User: What is the target, and where does the binder sit on it?

Expert: The target is an anti-sigma factor antagonist from Actinomycetes. The site is a largely helical surface bordered by loops, where small and nonpolar side chains lie among arginines and aspartates.

User: Here are the sequences.

Target: MTHEHARTGPIRSEYTVGHTTVLELRGDLDIAVTPIVTARLDALTACPHPDLVVDLRPVPFLDCAALGVLCRARARIRERHGRLRLVSGNDRLRDIMRRTGLADSFDVYRSLTDALAVQPRGYRSVVPAFADRSRGGFSRSR

Starting minibinder: MVEILLAFHDLFTRLRAEALAVTDRAEARRKIREFKAEIDRQKQIFRPMIIRFFRENGLGSPDNIRIVLRMFKNPFDRHFNLLRDFLRERFGL

Here is the predicted structure of the unmutated complex.
Amino acid sequence: MTHEHARTGPIRSEYTVGHTTVLELRGDLDIAVTPIVTARLDALTACPHPDLVVDLRPVPFLDCAALGVLCRARARIRERHGRLRLVSGNDRLRDIMRRTGLADSFDVYRSLTDALAVQPRGYRSVVPAFADRSRGGFSRSR
Amino acid sequence: MVEILLAFHDLFTRLRAEALAVTDRAEARRKIREFKAEIDRQKQIFRPMIIRFFRENGLGSPDNIRIVLRMFKNPFDRHFNLLRDFLRERFGL
């Protein structure tokens, strides 16, 4: 009988939904803990066509060390023709990405459900943006 | 900016590996000084790269450049402190 429990480190959980691996991080992601995250992300992106969601909702702060870890995973996934999606429920990550010029480098979703609903390759524009784009009573004309 | 952050990541990965490889107290004292010098040197290399990137990408307002440079300076200083404190604790310094 195995009795593996969640660690107290920066990784809260890891699981698979279909072909997608979800890595849930927690706590402040800074230089003290990012080596652990780097090692796990390297392992998860070592296959062809990695399909990965990084859930950052339990992470209140990321600094440039944490952004560097995400950039490494992005580079590895792009080299292997995979996909990387991030989940964050607050505006801090989006503001950091805008200020650092990373706004177009990552696909960021507010919920895990939205990230997992995205269909692979060639279908991502079928689901319209959130409800504030659905005003008016006729078909979309924008 | 991705390339700058990758270089930042690679630097800290390398310096952490060097700290983990230290085997005695005299080496630890030398490495602390070497890490300080190396981090100070790297700040001078990173600063113009960051400024150039932000000017070339329409993010070059003086206020934004100031904020972003601080975002890199604080992790550099913190990294040195973590490396130093790790070696001090491990070797009783």
């Amino acid at each position: 009988m195995t009795h593996e429990h969640a660690r107290t480190g920066p990784i809260r959980s890891e699981y698979t939904v279909g072909h997608t691996t979800v890595l849930e991080l927690r706590g402040d992601l800074d230089i003290a803990v990012t080596p652990i995250v780097t090692a796990r992300l390297d392992a998860l992106t070592a296959c062809p066509h990695p399909d990965l969601v990084v859930d950052l909702r339990p992470v209140p702060f990321l600094d440039c060390a944490a952004l560097g870890v995400l950039c490494r995973a992005r580079a590895r996934i792009r080299e292997r023709h995979g996909r990387l999606r991030l989940v964050s429920g607050n505006d801090r990550l989006r503001d950091i990405m805008r200020r650092t010029g990373l706004a177009d480098s990552f696909d960021v979703y507010r919920s895990l459900t939205d990230a997992l609903a995205v269909q692979p390759r060639g279908y991502r524009s079928v689901v319209p943006a959130f409800a504030d784009r659905s005003r008016g009573g006729f078909s979309r004309s924008r | 900016m991705v390339e700058i952050l990758l270089a930042f990541h690679d630097l800290f990965t390398r310096l952490r590996a060097e700290a983990l490889a230290v085997t005695d107290r005299a080496e630890a004292r030398r490495k602390i000084r070497e890490f300080k010098a190396e981090i100070d040197r790297q700040k001078q290399i990173f600063r113009p790269m960051i400024i150039r990137f932000f000017r070339e990408n329409g993010l070059g307002s003086p206020d934004n450049i100031r904020i972003v440079l601080r975002m890199f300076k604080n992790p550099f200083d913190r990294h040195f402190n973590l490396l130093r404190d790790f070696l001090r604790e491990r070797f009783g310094l």

How do they meet?

Expert: Binder helix 1 lies along the target's C64 to R72 stretch and reaches I31 and P35. Helix 2 meets target R99 to G101, and helix 3 runs from target R99 past C64 to the D30 loop. All structures and outcomes here are computed by a prediction model, not measured in an assay.

User: What does the first step, F54Y, do?

Expert: Predicted affinity is essentially unchanged, so the start remains the working design. F54, in binder helix 2, rests against target R99 and T100. Tyrosine keeps those contacts and adds a hydrogen bond to the R99 backbone, with no evident net benefit.

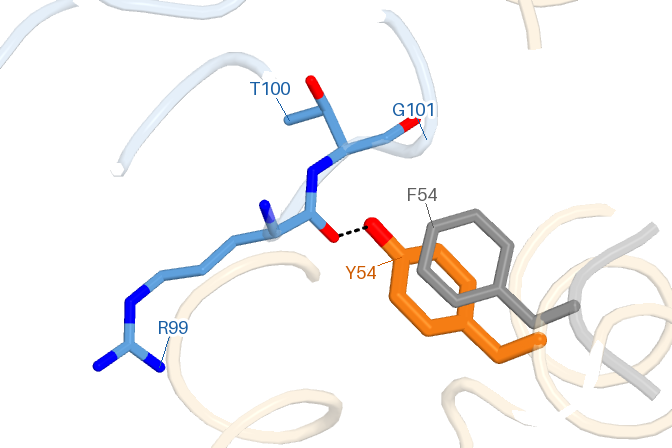
F54Y beside target R99, T100 and G101, with the old side chain gray, the new one orange and target residues blue. Throughout, dashed lines are the polar contacts of just the one model drawn; the text counts only contacts that most of the models share.

User: What about L59I/F72M?

Expert: Predicted affinity decreases, and the pair is dropped. Binder loop residue 59 only grazes the target around R99 to G101, before and after. In helix 3, methionine still meets target C64 as F72 does. Elsewhere, binder F54 loses target R99 and binder M71 loses T100. Either mutation could be responsible.

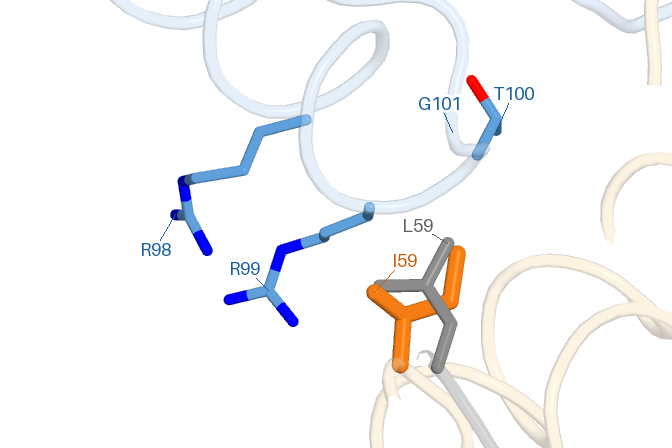
L59I near target R98, R99, T100 and G101.

User: And V2H/P75T?

Expert: This variant is more likely to bind, by the model, and becomes the working design. In helix 1, histidine keeps valine's contact with target C71, reaches R74, and hydrogen bonds to both R74 and the C71 backbone. In helix 3, residue 75 shifts from target D63 to C64. Binder F54 and M71 again lose R99 and T100, respectively. The new polar contacts may help, as may removing a proline from a helix, but the effects cannot be separated.

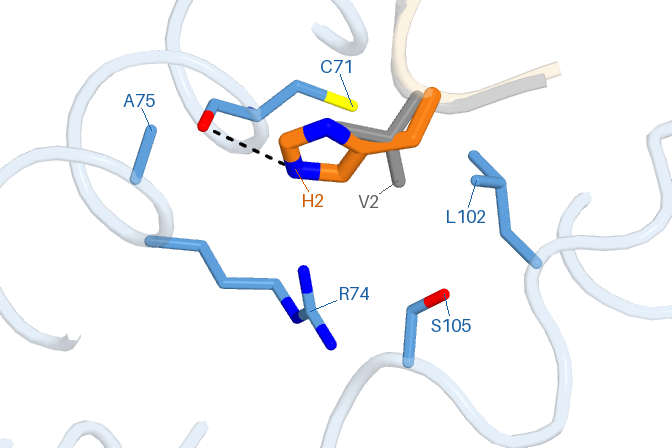
V2H among target C71, R74, A75, L102 and S105.

User: How does F12Y/V68L fare?

Expert: Predicted affinity decreases sharply, so neither is kept. Tyrosine in helix 1 retains F12's contact with target I31, adds P35 and hydrogen bonds to T34. In helix 3, V68 touches target R99 and T100, whereas leucine touches only R99. Binder H9 also rearranges against target T38 and V69. One or both larger side chains may fit poorly despite the added hydrogen bonding.

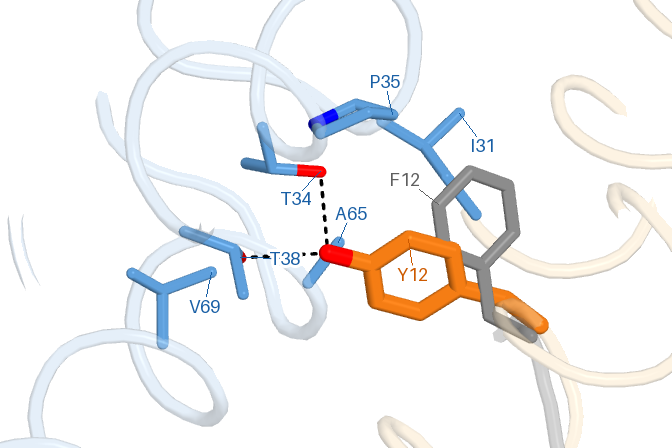
F12Y with target I31, T34, P35 and T38.

User: What happens with F72L?

Expert: The binder is much less likely to bind, by the model, and F72 stays. Its ring sits against target C64, which leucine hardly reaches. Binder H79 gains contacts, but H2 loses its hydrogen bond to target R74, V68 loses target T100 and L82 loses target A32. The ring may help seat helix 3 as a whole.

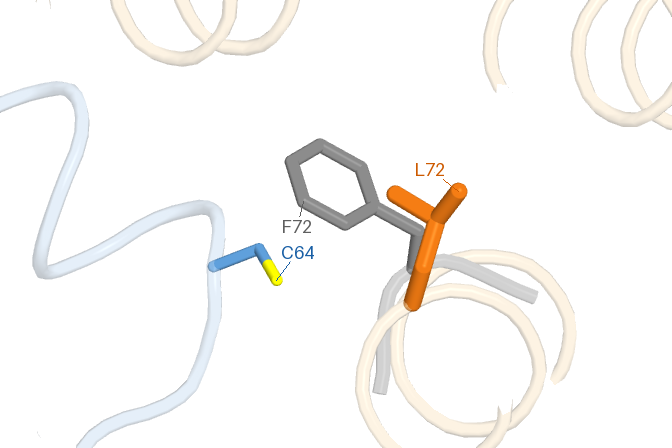
F72L next to target C64.

User: And M71S?

Expert: Predicted affinity decreases, so methionine is retained. M71 extends from helix 3 to target C64, while the short, polar serine only brushes it. Binder V68 loses target T100, and H2 trades its hydrogen bond with the target's C71 backbone for one with S105. Position 71 seems to need nonpolar reach.

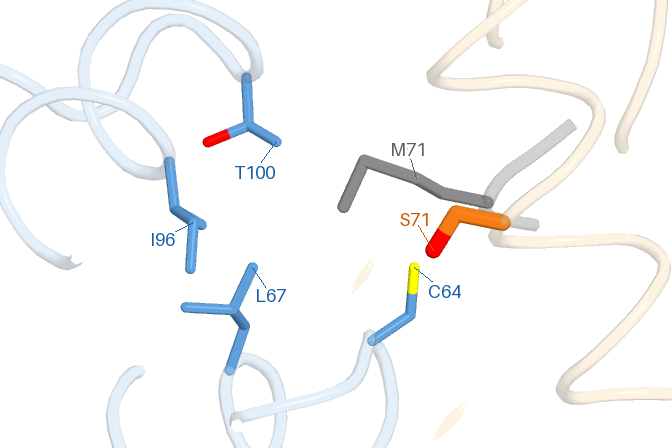
M71S facing target C64, L67, I96 and T100.

User: What does F54Q do?

Expert: Predicted affinity increases, and the working design is now V2H/F54Q/P75T. Glutamine exchanges the ring's contact with target T100 for a hydrogen bond to the R99 backbone. Tyrosine bonds to that backbone too without a gain, so the benefit may come from doing so with a slimmer, more flexible side chain.

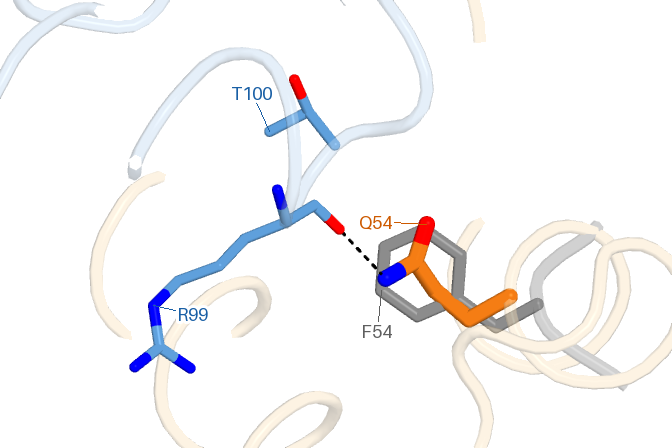
F54Q beside target R99 and T100.

User: How about M1Y?

Expert: There is a large decrease in predicted affinity, and M1 stays. At the binder's tip, both side chains lie against target T100 and L102. Further along, binder H2 loses its bond to the target's C71 backbone, and H9 leaves target R72 while gaining V69 and a hydrogen bond to T38. A rigid ring may displace helix 1 where flexible methionine adapts.

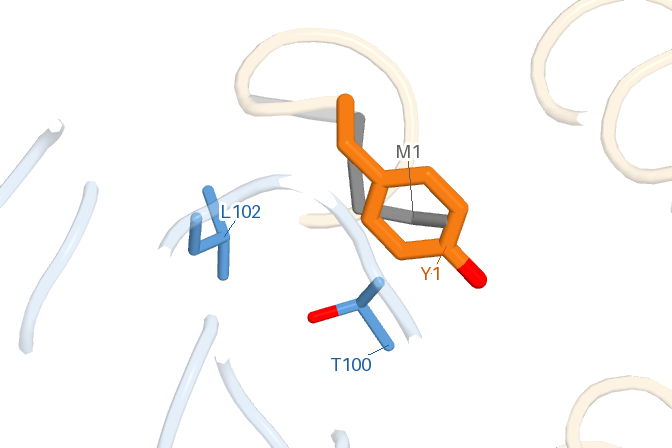
M1Y against target T100 and L102.

User: And R78K/L82V?

Expert: The variant is about as likely to bind, by the model, and is not carried forward. Both mutations are conservative changes in helix 3. Lysine preserves the salt bridge to target D30 and also touches I31, while valine covers target I31 and A32 as leucine does.

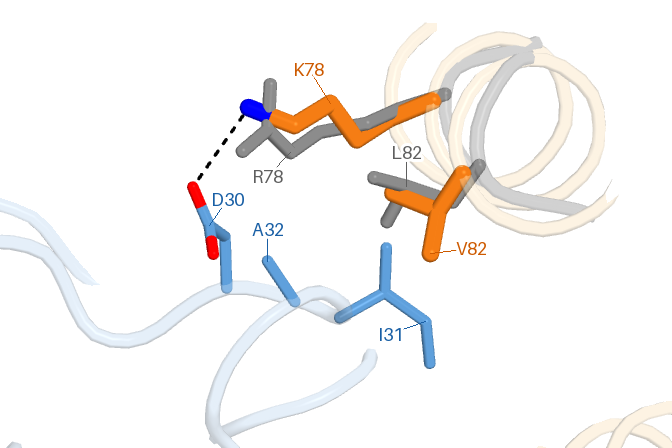
R78K/L82V alongside target D30, I31 and A32.

User: What comes of F72V?

Expert: Predicted affinity decreases, so F72 remains. Valine still touches target C64, but binder Q54 loses its hydrogen bond to the target's R99 backbone. Taken with the leucine and methionine variants, this suggests that the aromatic shape matters beyond being nonpolar. Size alone does not explain it, since valine costs less than leucine in its respective step.

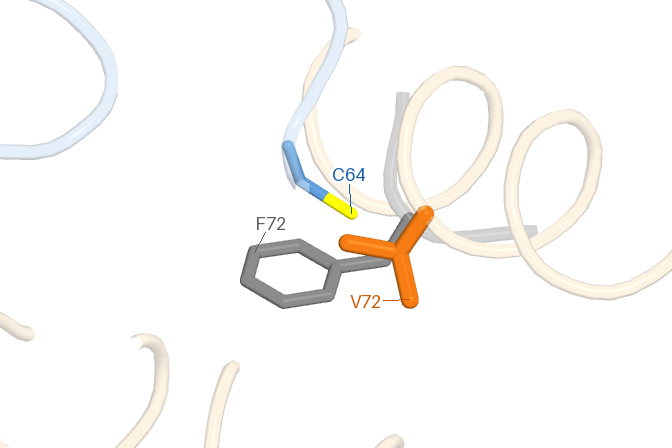
F72V next to target C64.

User: What about L6E/N64D?

Expert: This pair makes the design less likely to bind, by the model, and is set aside. L6 in helix 1 lies against target C71 and R72, whereas glutamate merely skims A75. Neighboring binder L5 loses target C71 and L102. In helix 3, aspartate replaces N64's hydrogen bonds and packing against target R99 with a salt bridge. Loosening helix 1 is a plausible cost, though N64D may contribute.

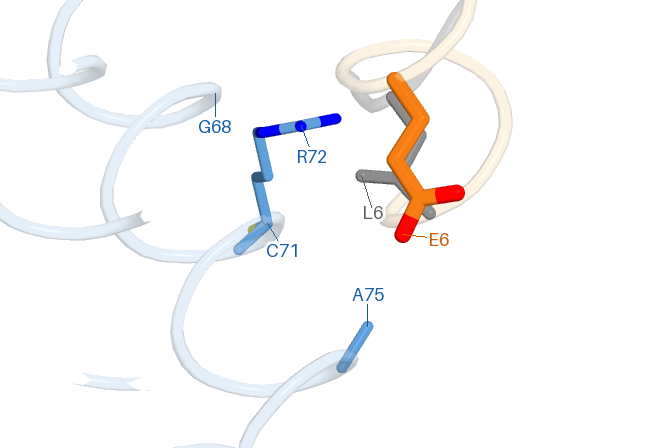
L6E near target G68, C71, R72 and A75.

User: And L6N/M71G?

Expert: Predicted affinity decreases steeply, leaving the working design as it is. Asparagine gives up L6's hold on target C71 and R72 and finds no lasting partner. Glycine, lacking a side chain, loses target I96 and nearly loses C64. Binder L5 again leaves target C71 and L102, now touching G68. Stripping nonpolar bulk from both helices probably compounds the loss.

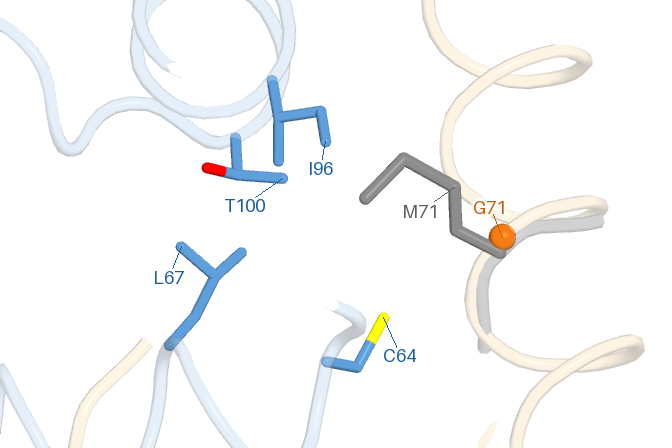
M71G facing target C64, L67, I96 and T100.

User: How does H2F/L6D do?

Expert: By the model, it is less likely to bind, and it is not kept. Phenylalanine touches target C71, R74 and L102 but cannot form histidine's hydrogen bonds. Aspartate at 6 makes no stable contact, and binder L5 once more loses target C71 and L102. That loss accompanies every polar replacement of L6, suggesting that leucine supports its neighbor, although it is never changed alone.

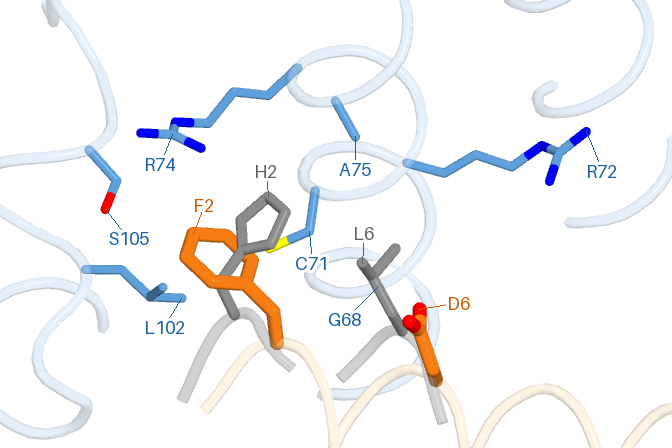
H2F/L6D among target C71, R72, R74 and L102.

User: What does R16P/N64Y do?

Expert: Predicted affinity decreases greatly, and both are discarded. Residue 16 in helix 1 moves from target P35 to I31. Tyrosine at 64 still leans on target R99 but lacks asparagine's hydrogen bonds to its side chain and backbone. Those lost bonds, proline's tendency to disrupt a helix, or both could account for the result.

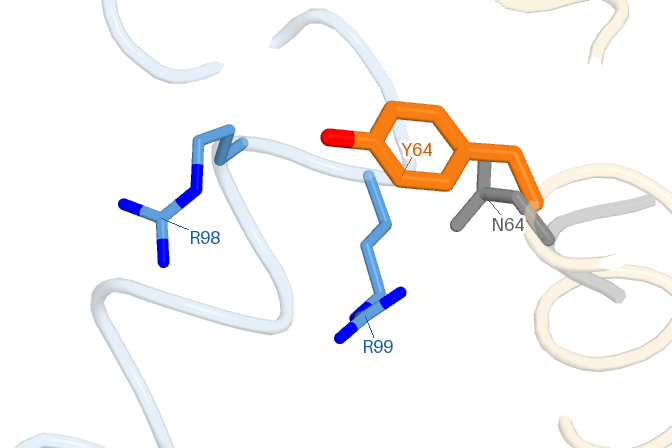
N64Y beside target R98 and R99.

User: And V68Q?

Expert: The design becomes less likely to bind, by the model, so V68 stays. Glutamine touches target R99 and T100 just as valine does, but further along helix 3, M71 loses target I96 and T75 loses a hydrogen bond to the target's C64 backbone. As may also be true of leucine here, a longer side chain seems to disturb how the helix sits.

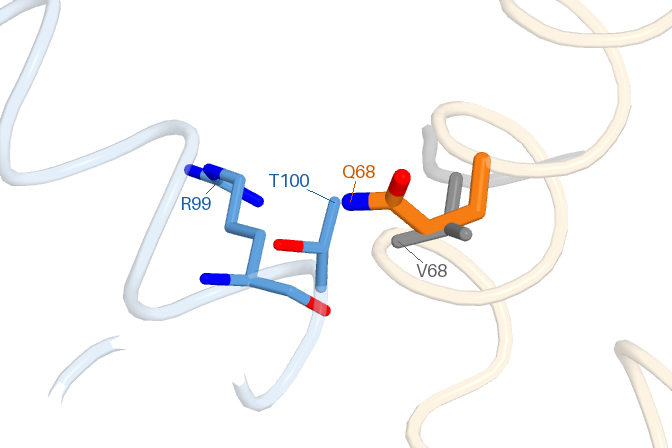
V68Q against target R99 and T100.

User: What happens with H2V/F12N?

Expert: Predicted affinity increases, and both mutations enter the working design. Position 2 returns to valine, keeping contact with target C71 but giving up R74 and the hydrogen bonds. Asparagine at 12 keeps target I31 and loses P35. The contacts do not explain the gain, and neither mutation can be credited alone.

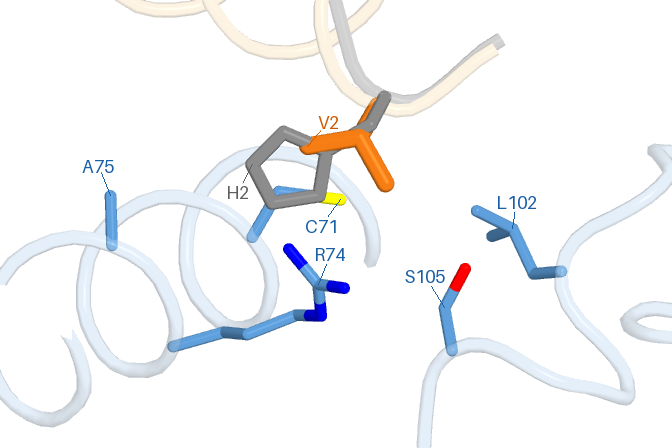
H2V among target C71, R74, A75, L102 and S105.

User: And R16Q/R78D?

Expert: Predicted affinity holds about level, and the pair is not adopted. R16 rests on target P35, while glutamine only grazes P35 and I31. Aspartate at 78 loses the salt bridge to target D30 and puts a negative charge near target D63. That looks unfavorable, so the level outcome suggests these positions contribute little.

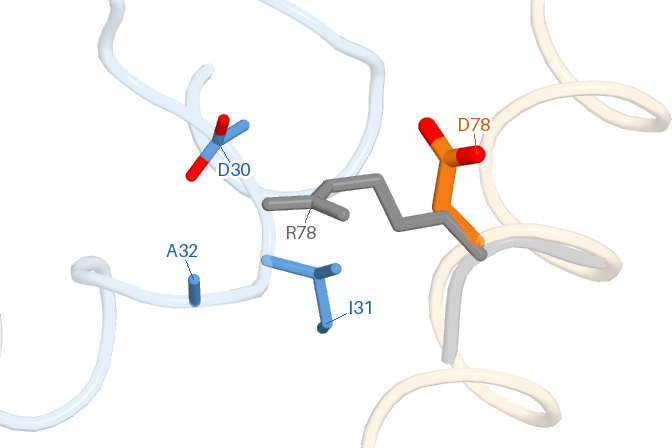
R78D alongside target D30, I31 and A32.

User: Which design ranks best overall?

Expert: The variant carrying F12N/F54Q/P75T relative to the start. It is far more likely to bind than the start, by the model, and its interface is predicted with confidence.

Final sequence: MVEILLAFHDLNTRLRAEALAVTDRAEARRKIREFKAEIDRQKQIFRPMIIRFQRENGLGSPDNIRIVLRMFKNTFDRHFNLLRDFLRERFGL

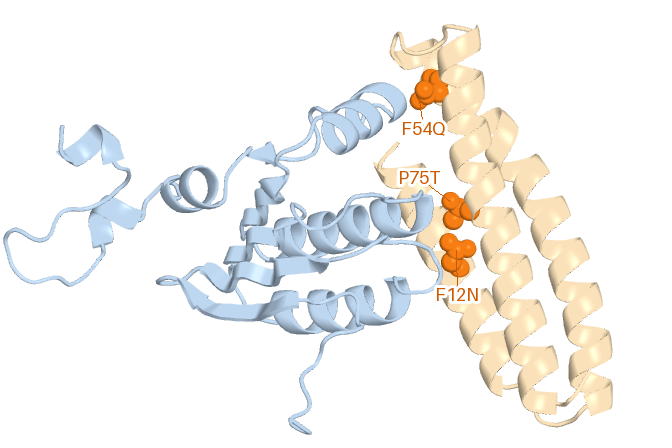
The final complex, with the target pale blue, the binder pale orange and side chains that differ from the start as orange spheres.

User: What does this target want from a binder?

Expert: The predictions favor a nonpolar core over target C64, C71, T100 and L102. On the binder, that means flexible M1, leucines at 5 and 6, compact V68, long M71 and aromatic F72. Single mutations support positions 1, 68, 71 and 72, while the case for the leucines is indirect.

Around that core, they favor modest polar side chains that hydrogen bond to the target's backbone: binder Q54 and N64 at target R99, and binder T75 at target C64. Only Q54 is tested alone. The best design also pairs V2 with N12, while binder positions 16, 78 and 82 appear fairly tolerant.

The predictions disfavor tyrosine at 1, longer side chains at 68, shortening 71 and removing the ring at 72. On evidence from paired mutations, they also disfavor polar residues at 6, replacing N64 and proline at 16. An added hydrogen bond or salt bridge does not by itself ensure higher predicted affinity.